# Fitting a helical minibinder to ribosomal protein bS6

How do you cover a patch of hydrophobic side chains on an open β-sheet while also satisfying the charges around its edge? That was the problem posed by this site on the small ribosomal subunit protein bS6 from Clostridia, where valines and isoleucines lay among glutamates, lysines and arginines, beside a loop bearing a tyrosine.

Here is the target: MNKYESVIIVNPNIDEAGLKALEEKFTGLINENGKVESVENMGKKRLAYEIKKFKEGTYMLFNFEANPDSIKELERVYRITDDVIKFIVVRKED

And here is the 93-residue starting binder: SSKEWKREFREHAKEEIEEAKEEAKEEGIEIDEDELEELKEAVEEWLEKLPTPRELLNAVMAAAEKYKGVLKVVEHLLNDASMFIVLWDKRNQ

Predicted starting complex, target first:
């Protein structure tokens, strides 16, 4: 398994329960083929440029280990999740 | 490490450029392909010379006035760089 970091920018207007539901959704997905090491809610930040009419977004940072084969599925689920505005997934050096 | 973020940014930027082009198409905005190639070359030069993603973000922001024909791409790259700054700050604190 490889180590990864992922940042997602989430719709700033969802409530705390909705944000927790997203956290649980993604940690659950990661844990199917890996292991979540940490999740951090980094709070609302102003976006460098407006995305889909949002001027700010809630940043979440995931640190995890996963099979490389599972990363495309995580990215696919991010991409189809409406409240996820943007994301990156970065492999850490071994 | 400072080299890791450049490699990863380069890979993610390819995807972000394609997403920006799709978004522009959906909005009826034309992308100037000549300016896009110039921006791609500038980004490669910045990745070679600039040590941090914050410096990259600043370079892209300063160039926004020059690359108005590809503003949608500039916007995507700025937001992408902002996420890499978050990772950089966590690793170096």
């Amino acid at each position: 398994m490889n180590k990864y970091e992922s940042v997602i920018i989430v719709n700033p207007n969802i409530d705390e329960a909705g944000l927790k539901a997203l956290e649980e959704k993604f940690t659950g997905l990661i844990n199917e083929n890996g292991k979540v090491e940490s999740v951090e809610n980094m709070g609302k930040k102003r976006l460098a440029y407006e995305i889909k009419k949002f001027k700010e977004g809630t940043y979440m940072l995931f640190n995890f280990e996963a099979n490389p084969d599972s990363i495309k599925e995580l990215e696919r689920v991010y991409r189809i999740t409406d409240d996820v505005i943007k994301f990156i997934v970065v492999r850490k050096e071994d | 490490s400072s080299k890791e973020w450049k490699r990863e940014f380069r890979e993610h930027a390819k995807e972000e450029i394609e997403e920006a082009k799709e978004e522009a198409k959906e909005e009826g905005i034309e992308i100037d392909e000549d300016e896009l190639e110039e921006l791609k070359e500038a980004v490669e030069e910045w990745l070679e010379k600039l040590p941090t993603p914050r410096e990259l973000l600043n370079a892209v922001m300063a160039a926004a006035e020059k690359y108005k024909g590809v503003l949608k791409v500039v916007e995507h790259l700025l937001n992408d760089a902002s996420m890499f700054i978050v990772l950089w700050d966590k690793r170096n604190q």

Every structure you will meet, and every gain, loss or tie in binding, was estimated by computation, not measured. Each variant was built on and compared with the best design up to that point, which I will call the reference.

## H76N/M83G

We begin on binder helix 4, where H76 hydrogen-bonded to target K86, and M83 lay against target V7, I9, K86, F87 and I88. H76N/M83G was worth a look, because it severely impaired predicted binding.

The binder could no longer be placed reliably on the target. Glycine removes hydrophobic surface and tends to loosen helices, which offered a plausible reason, but the effects of the two mutations could not be separated.

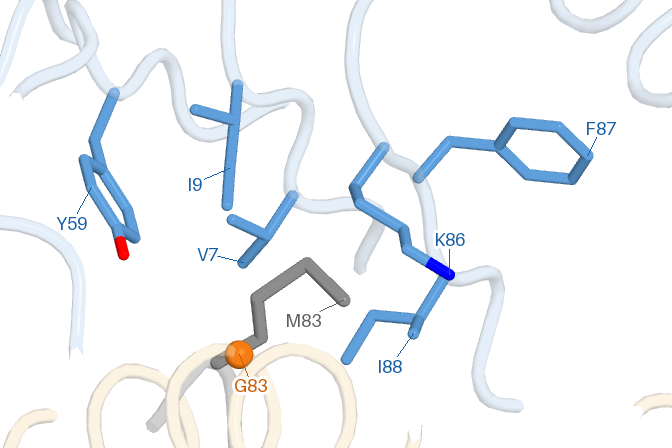
M83G is shown with the old side chain in gray, the new residue in orange, and target V7, I9, Y59, K86, F87 and I88 in blue. In every panel, a dashed line is a polar contact in that particular model; a bond that most other predictions lack is treated as absent in the text.

## E75K

The binder was changed by E75K, at a helix 4 glutamate that rested against target Y49. What followed for predicted binding was no net effect.

Lysine rested against the same ring. The contact probably relied on the methylene groups that both residues offer, with little regard for charge.

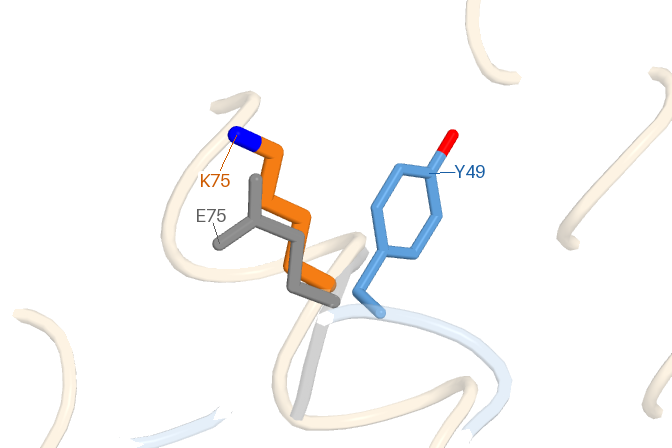
Binder mutation E75K is shown beside target Y49.

## M83Y

M83Y replaced the methionine lying among target V7, I9, K86, F87 and I88. In the model, this variant looked like a far worse binder than the reference.

No dependable bound arrangement emerged, and this time a single mutation was responsible. A rigid ring with a polar tip probably could not fit where a flexible, nonpolar chain had settled.

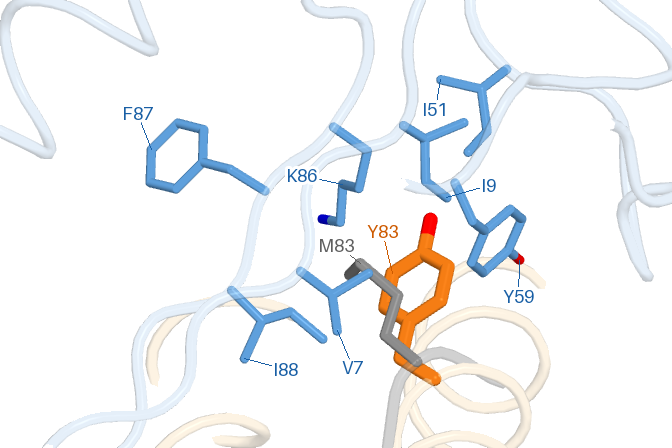
M83Y is shown among target V7, I9, I51, Y59, K86, F87 and I88.

## L87I

One helical turn along, binder L87 touched target E5, V7, I88 and V90. When L87I was tried, modelled binding rose, and this variant became the reference.

Isoleucine kept the same partners. Nearby, binder S82 gained a hydrogen bond to target Y59, and binder V86 reached target V7. Moving the side chain's branch closer to the backbone may have seated the helix more snugly on the sheet.

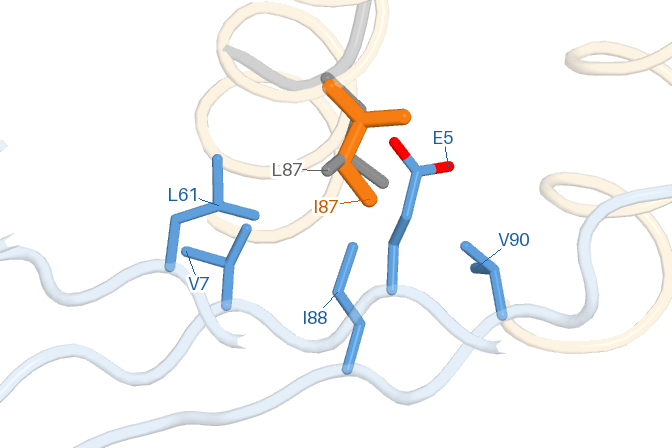
L87I is shown with target E5, V7, L61, I88 and V90.

## E75K with I87 in place

Binder E75 still leaned on target Y49. E75K merited a second look in this setting, because it again left predicted binding where it was.

Lysine preserved the tyrosine contact, so the position seemed indifferent to charge. A salt bridge appeared between binder E19 and target K86, without evident benefit.

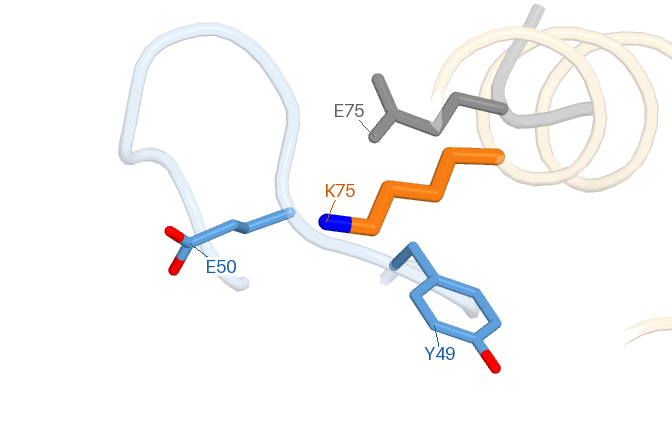
Binder mutation E75K is shown near target Y49 and E50.

## L78A

The next change was L78A, shortening a helix 4 leucine that also lay against target Y49. What followed was an enhancement of predicted binding, and A78 joined I87 in the reference.

Alanine still touched target Y49, and binder M61, on helix 3, now reached that ring too. Hydrogen bonds from binder H76 to target K86 and from binder S82 to target Y59 were lost. The smaller side chain apparently made room for packing that outweighed them.

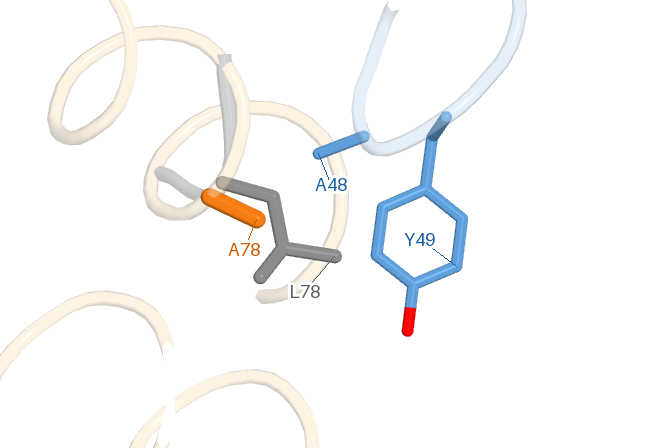
L78A is shown against target A48 and Y49.

## H76Y/R91K

Binder H76 now only grazed target K86, while binder R91, late in helix 4, formed a salt bridge with target E5. The H76Y/R91K variant was predicted to be a worse binder than the reference.

Tyrosine still grazed target K86, and lysine kept the salt bridge. The contacts did not explain the decline.

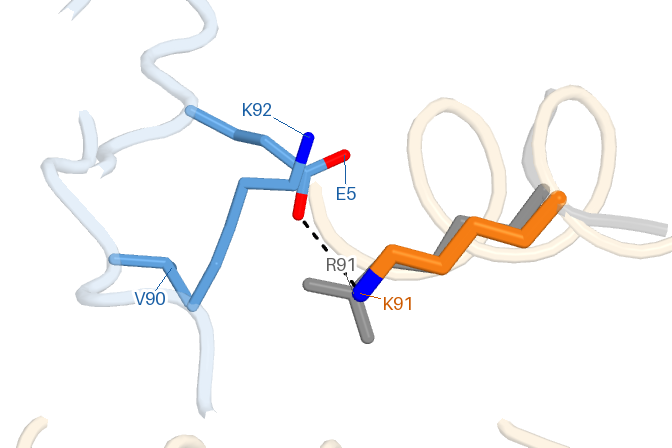
Binder mutation R91K is shown with target E5, V90 and K92.

## I87H

Binder I87 sat against target E5, V7, I88 and V90. With I87H, binding dropped, according to the model.

Histidine hydrogen-bonded to target E5 and still touched V90, but left V7 and I88. Binder R91 lost its salt bridge to target E5 and lay against the similarly charged target K92. The new hydrogen bond was probably poor compensation for the lost packing and charge pairing.

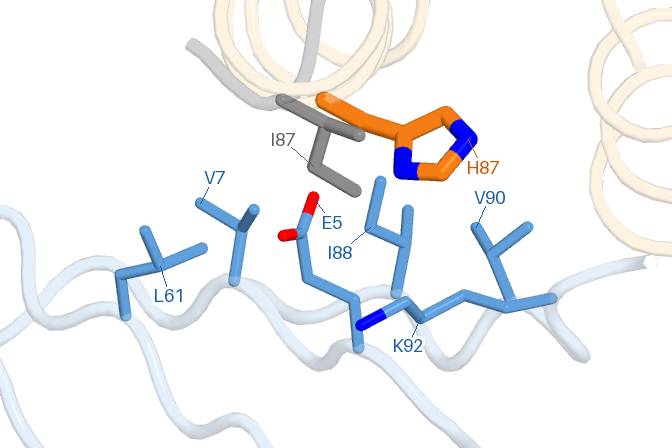
I87H is shown among target E5, V7, L61, I88, V90 and K92.

## H76R

H76R replaced the histidine at the fringe of target K86. It deserved attention because it did not shift computed binding.

Arginine brought a positive charge near that lysine, which might have been costly. Perhaps two flexible side chains at the edge of an interface were screened well enough by water.

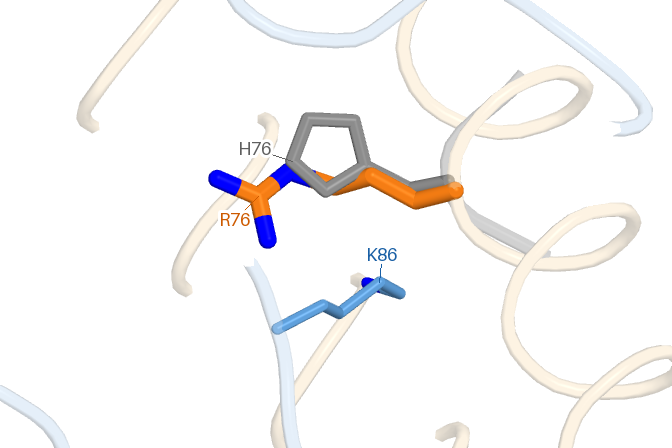
H76R is shown next to target K86.

## A78W

The binder was altered by A78W, at the alanine tucked against target Y49. The result was a large impairment of predicted binding.

Tryptophan contacted target A48 instead, and binder M61 lost its hold on target Y49, although the hydrogen bond from binder S82 to target Y59 returned. Alanine, leucine and tryptophan thus ranked from smallest to largest, suggesting that bulk here crowded the target's loop.

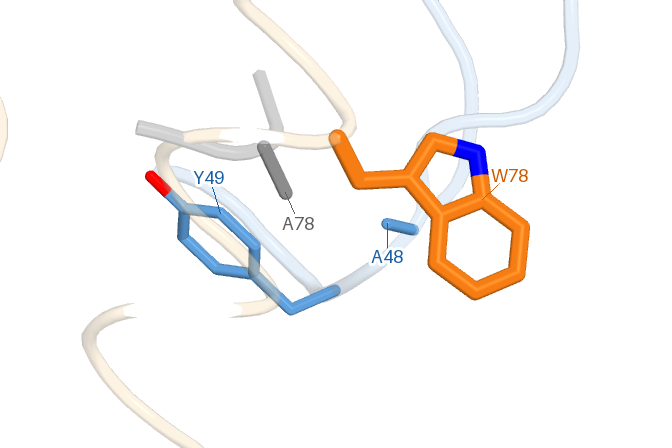
A78W is shown beside target A48 and Y49.

## R91K

R91K now came alone, at the binder arginine paired with target E5. By prediction, this variant looked neither better nor worse than the reference.

Lysine maintained the salt bridge, so either cation seemed adequate. Elsewhere, binder D80 met target K86, and binder E4 approached the like charge of target E5. This tie suggested that the decline with H76Y/R91K had come from the tyrosine, alone or in combination.

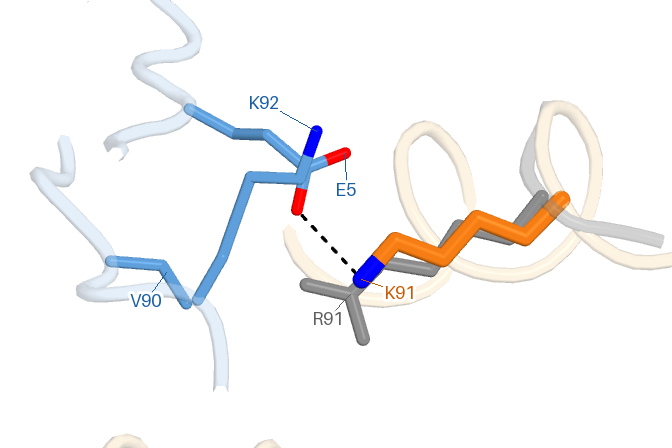
Binder mutation R91K is shown near target E5, V90 and K92.

## E8H

Over on helix 1, binder E8 lay against target V90. E8H was tried, and modelled binding held steady.

Histidine kept that contact, added packing against target R91 and hydrogen-bonded to its backbone. Those additions may only have repaid the cost of taking polar groups out of water.

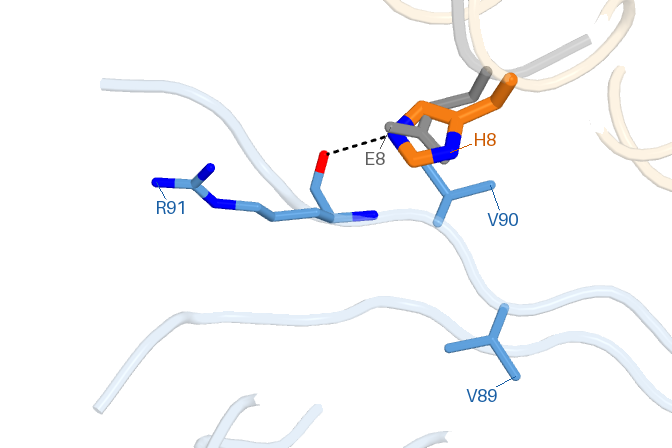
E8H is shown with target V89, V90 and R91.

## R7H/E8Q

Binder R7 formed a salt bridge with target E93 but also sat near the positive target R91, while binder E8 touched target V90. R7H/E8Q was worth examining, because predicted binding stayed about the same.

Histidine made no lasting contact, and glutamine remained on target V90. Losing an attraction and a repulsion together may have roughly cancelled out.

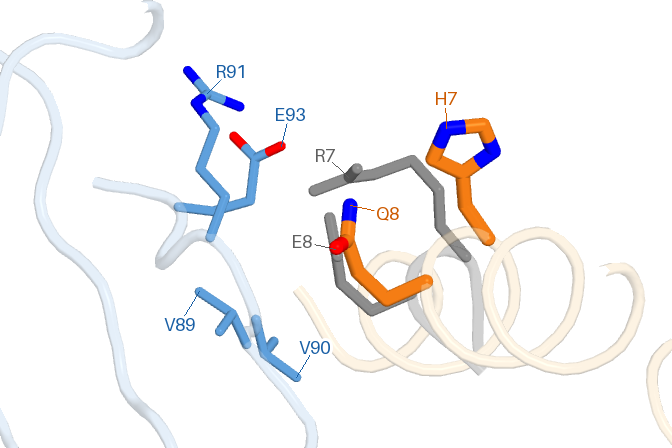
R7H/E8Q is shown alongside target V89, V90, R91 and E93.

## E8W/A78L

The binder was changed by E8W/A78L, at the glutamate on target V90 and the alanine on target Y49. A steep loss of predicted binding followed.

Tryptophan covered target V90 and R91. Leucine touched target Y49 and the earlier hydrogen bonds of binder H76 and S82 returned, but binder M61 parted from that tyrosine. Undoing L78A probably contributed, though the tryptophan's share remained unknown.

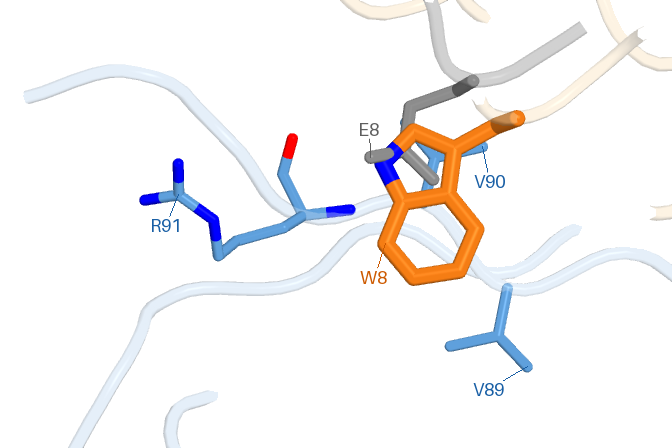
E8W is shown against target V89, V90 and R91.

## E4K

Early in helix 1, binder E4 touched target K92 and E93, hydrogen-bonding to the latter's backbone despite their shared charge. The E4K variant appeared, in the model, to bind about as well as the reference.

Lysine retained only the packing against target E93. Relief from repulsion may have balanced the lost contacts.

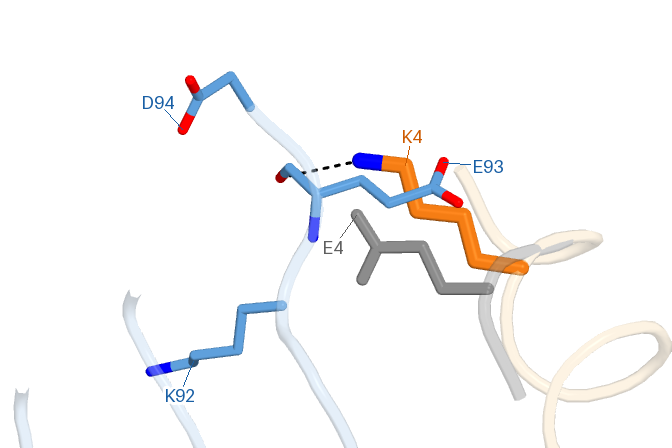
E4K is shown with target K92, E93 and D94.

## E15K/L57K

Binder E15, on helix 1, formed a salt bridge with target R79, and binder L57, on helix 3, just brushed target A48. When E15K/L57K was tried, computed binding rose, and both lysines entered the reference.

Binder K15 now paired with the target's E75, while K57 still only brushed target A48. Binder H76 regained its hydrogen bond to target K86, and binder N79 stopped packing against target Y49. The switch of salt-bridge partner was a plausible cause, but neither mutation was tested alone.

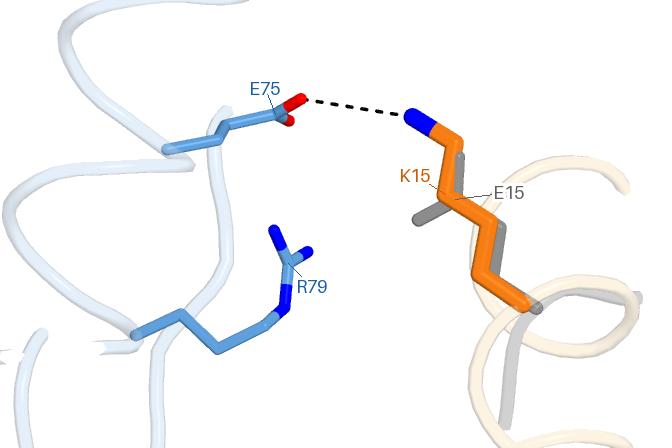
E15K is shown with target E75 and R79.

## I87Y

I87Y returned to the isoleucine resting on target E5, V7, I88 and V90. It was worth a look, because it weakened predicted binding.

Like histidine, tyrosine touched target E5 and V90 but gave up V7 and I88, and the salt bridge from binder R91 to target E5 broke. Both polar rings seemed poorly suited to a space that held branched aliphatic chains.

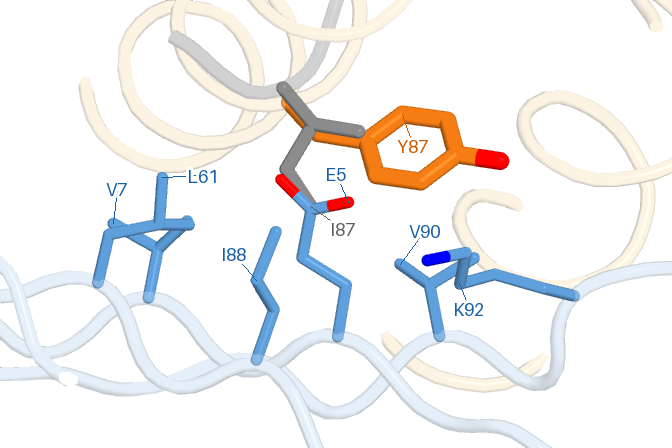
I87Y is shown among target E5, V7, L61, I88, V90 and K92.

## M83L

The binder was modified by M83L, at the methionine contacting target V7, I9, K86, F87 and I88. There was no net effect on expected binding.

Leucine reached all the same residues. Binder N79 and D80 gained packing against target Y49 and K86, respectively, while binder H76 lost its hydrogen bond. The position apparently needed a medium-sized nonpolar chain, with or without sulfur.

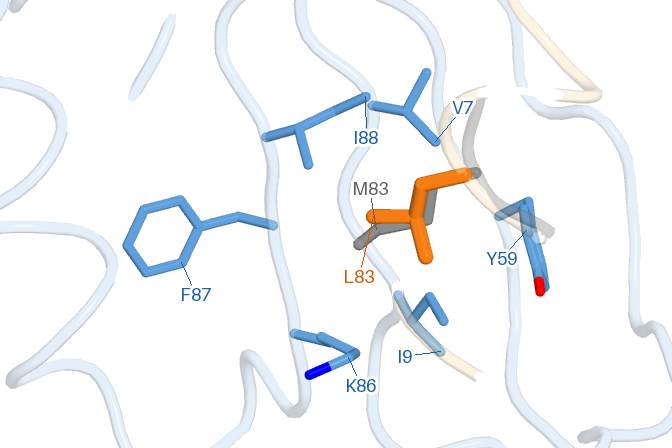
M83L is shown among target V7, I9, Y59, K86, F87 and I88.

## E75D/F84L

On helix 4, binder E75 touched target Y49, and binder F84 spanned target I88 and V90. The E75D/F84L variant was predicted to be a much poorer binder than the reference.

Aspartate stayed on the tyrosine, but leucine reached only target I88, and binder I87 lost contact with that same residue. Thinner coverage of the sheet was the likelier explanation, although a cost from the shorter aspartate could not be excluded.

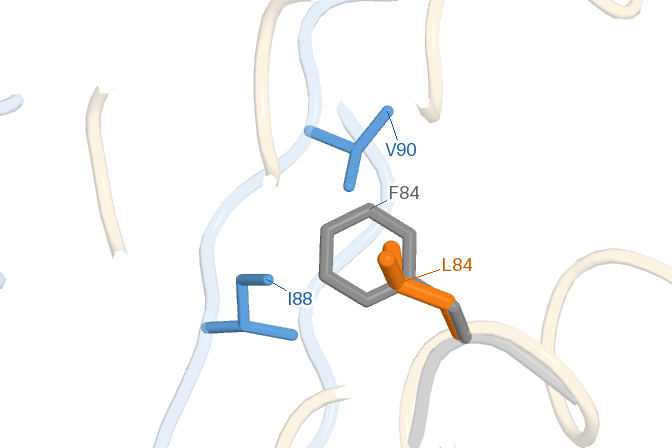
F84L is shown against target I88 and V90.

## What this target asked of a binder

The best design carried E15K/L57K/L78A/L87I. It was predicted to bind far better than the start, with a confidently modelled interface.

Its sequence was: SSKEWKREFREHAKKEIEEAKEEAKEEGIEIDEDELEELKEAVEEWLEKLPTPRELKNAVMAAAEKYKGVLKVVEHLANDASMFIVIWDKRNQ

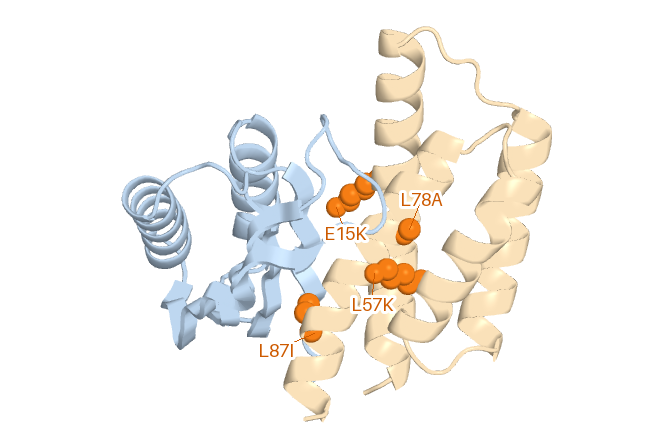
The whole final complex is shown with the target in pale blue, the binder in pale orange, and side chains that differ from the start as orange spheres.

The predictions favored an interface carried by helix 4, with closely fitted hydrophobic side chains over target V7, I9, I88 and V90. That meant methionine or leucine at binder position 83, isoleucine at 87 and probably phenylalanine at 84. At the target's loop, they favored a small alanine at binder position 78, with binder M61 reaching target Y49 and binder N79 hydrogen-bonding to the loop backbone.

Around that core, the preferred design paired binder K15, K90 and R91 with target E75, E40 and E5, respectively, and binder E16 and D80 with target K86. The support for binder K15 came only together with K57. Lysine was tolerated at binder positions 4, 75 and 91, as were modest polar changes at 7 and 8.

What the predictions argued against was tyrosine, and probably glycine, at binder position 83, polar rings at 87, and bulk at 78. Throughout, the fit of the nonpolar side chains appeared to matter more than an extra hydrogen bond.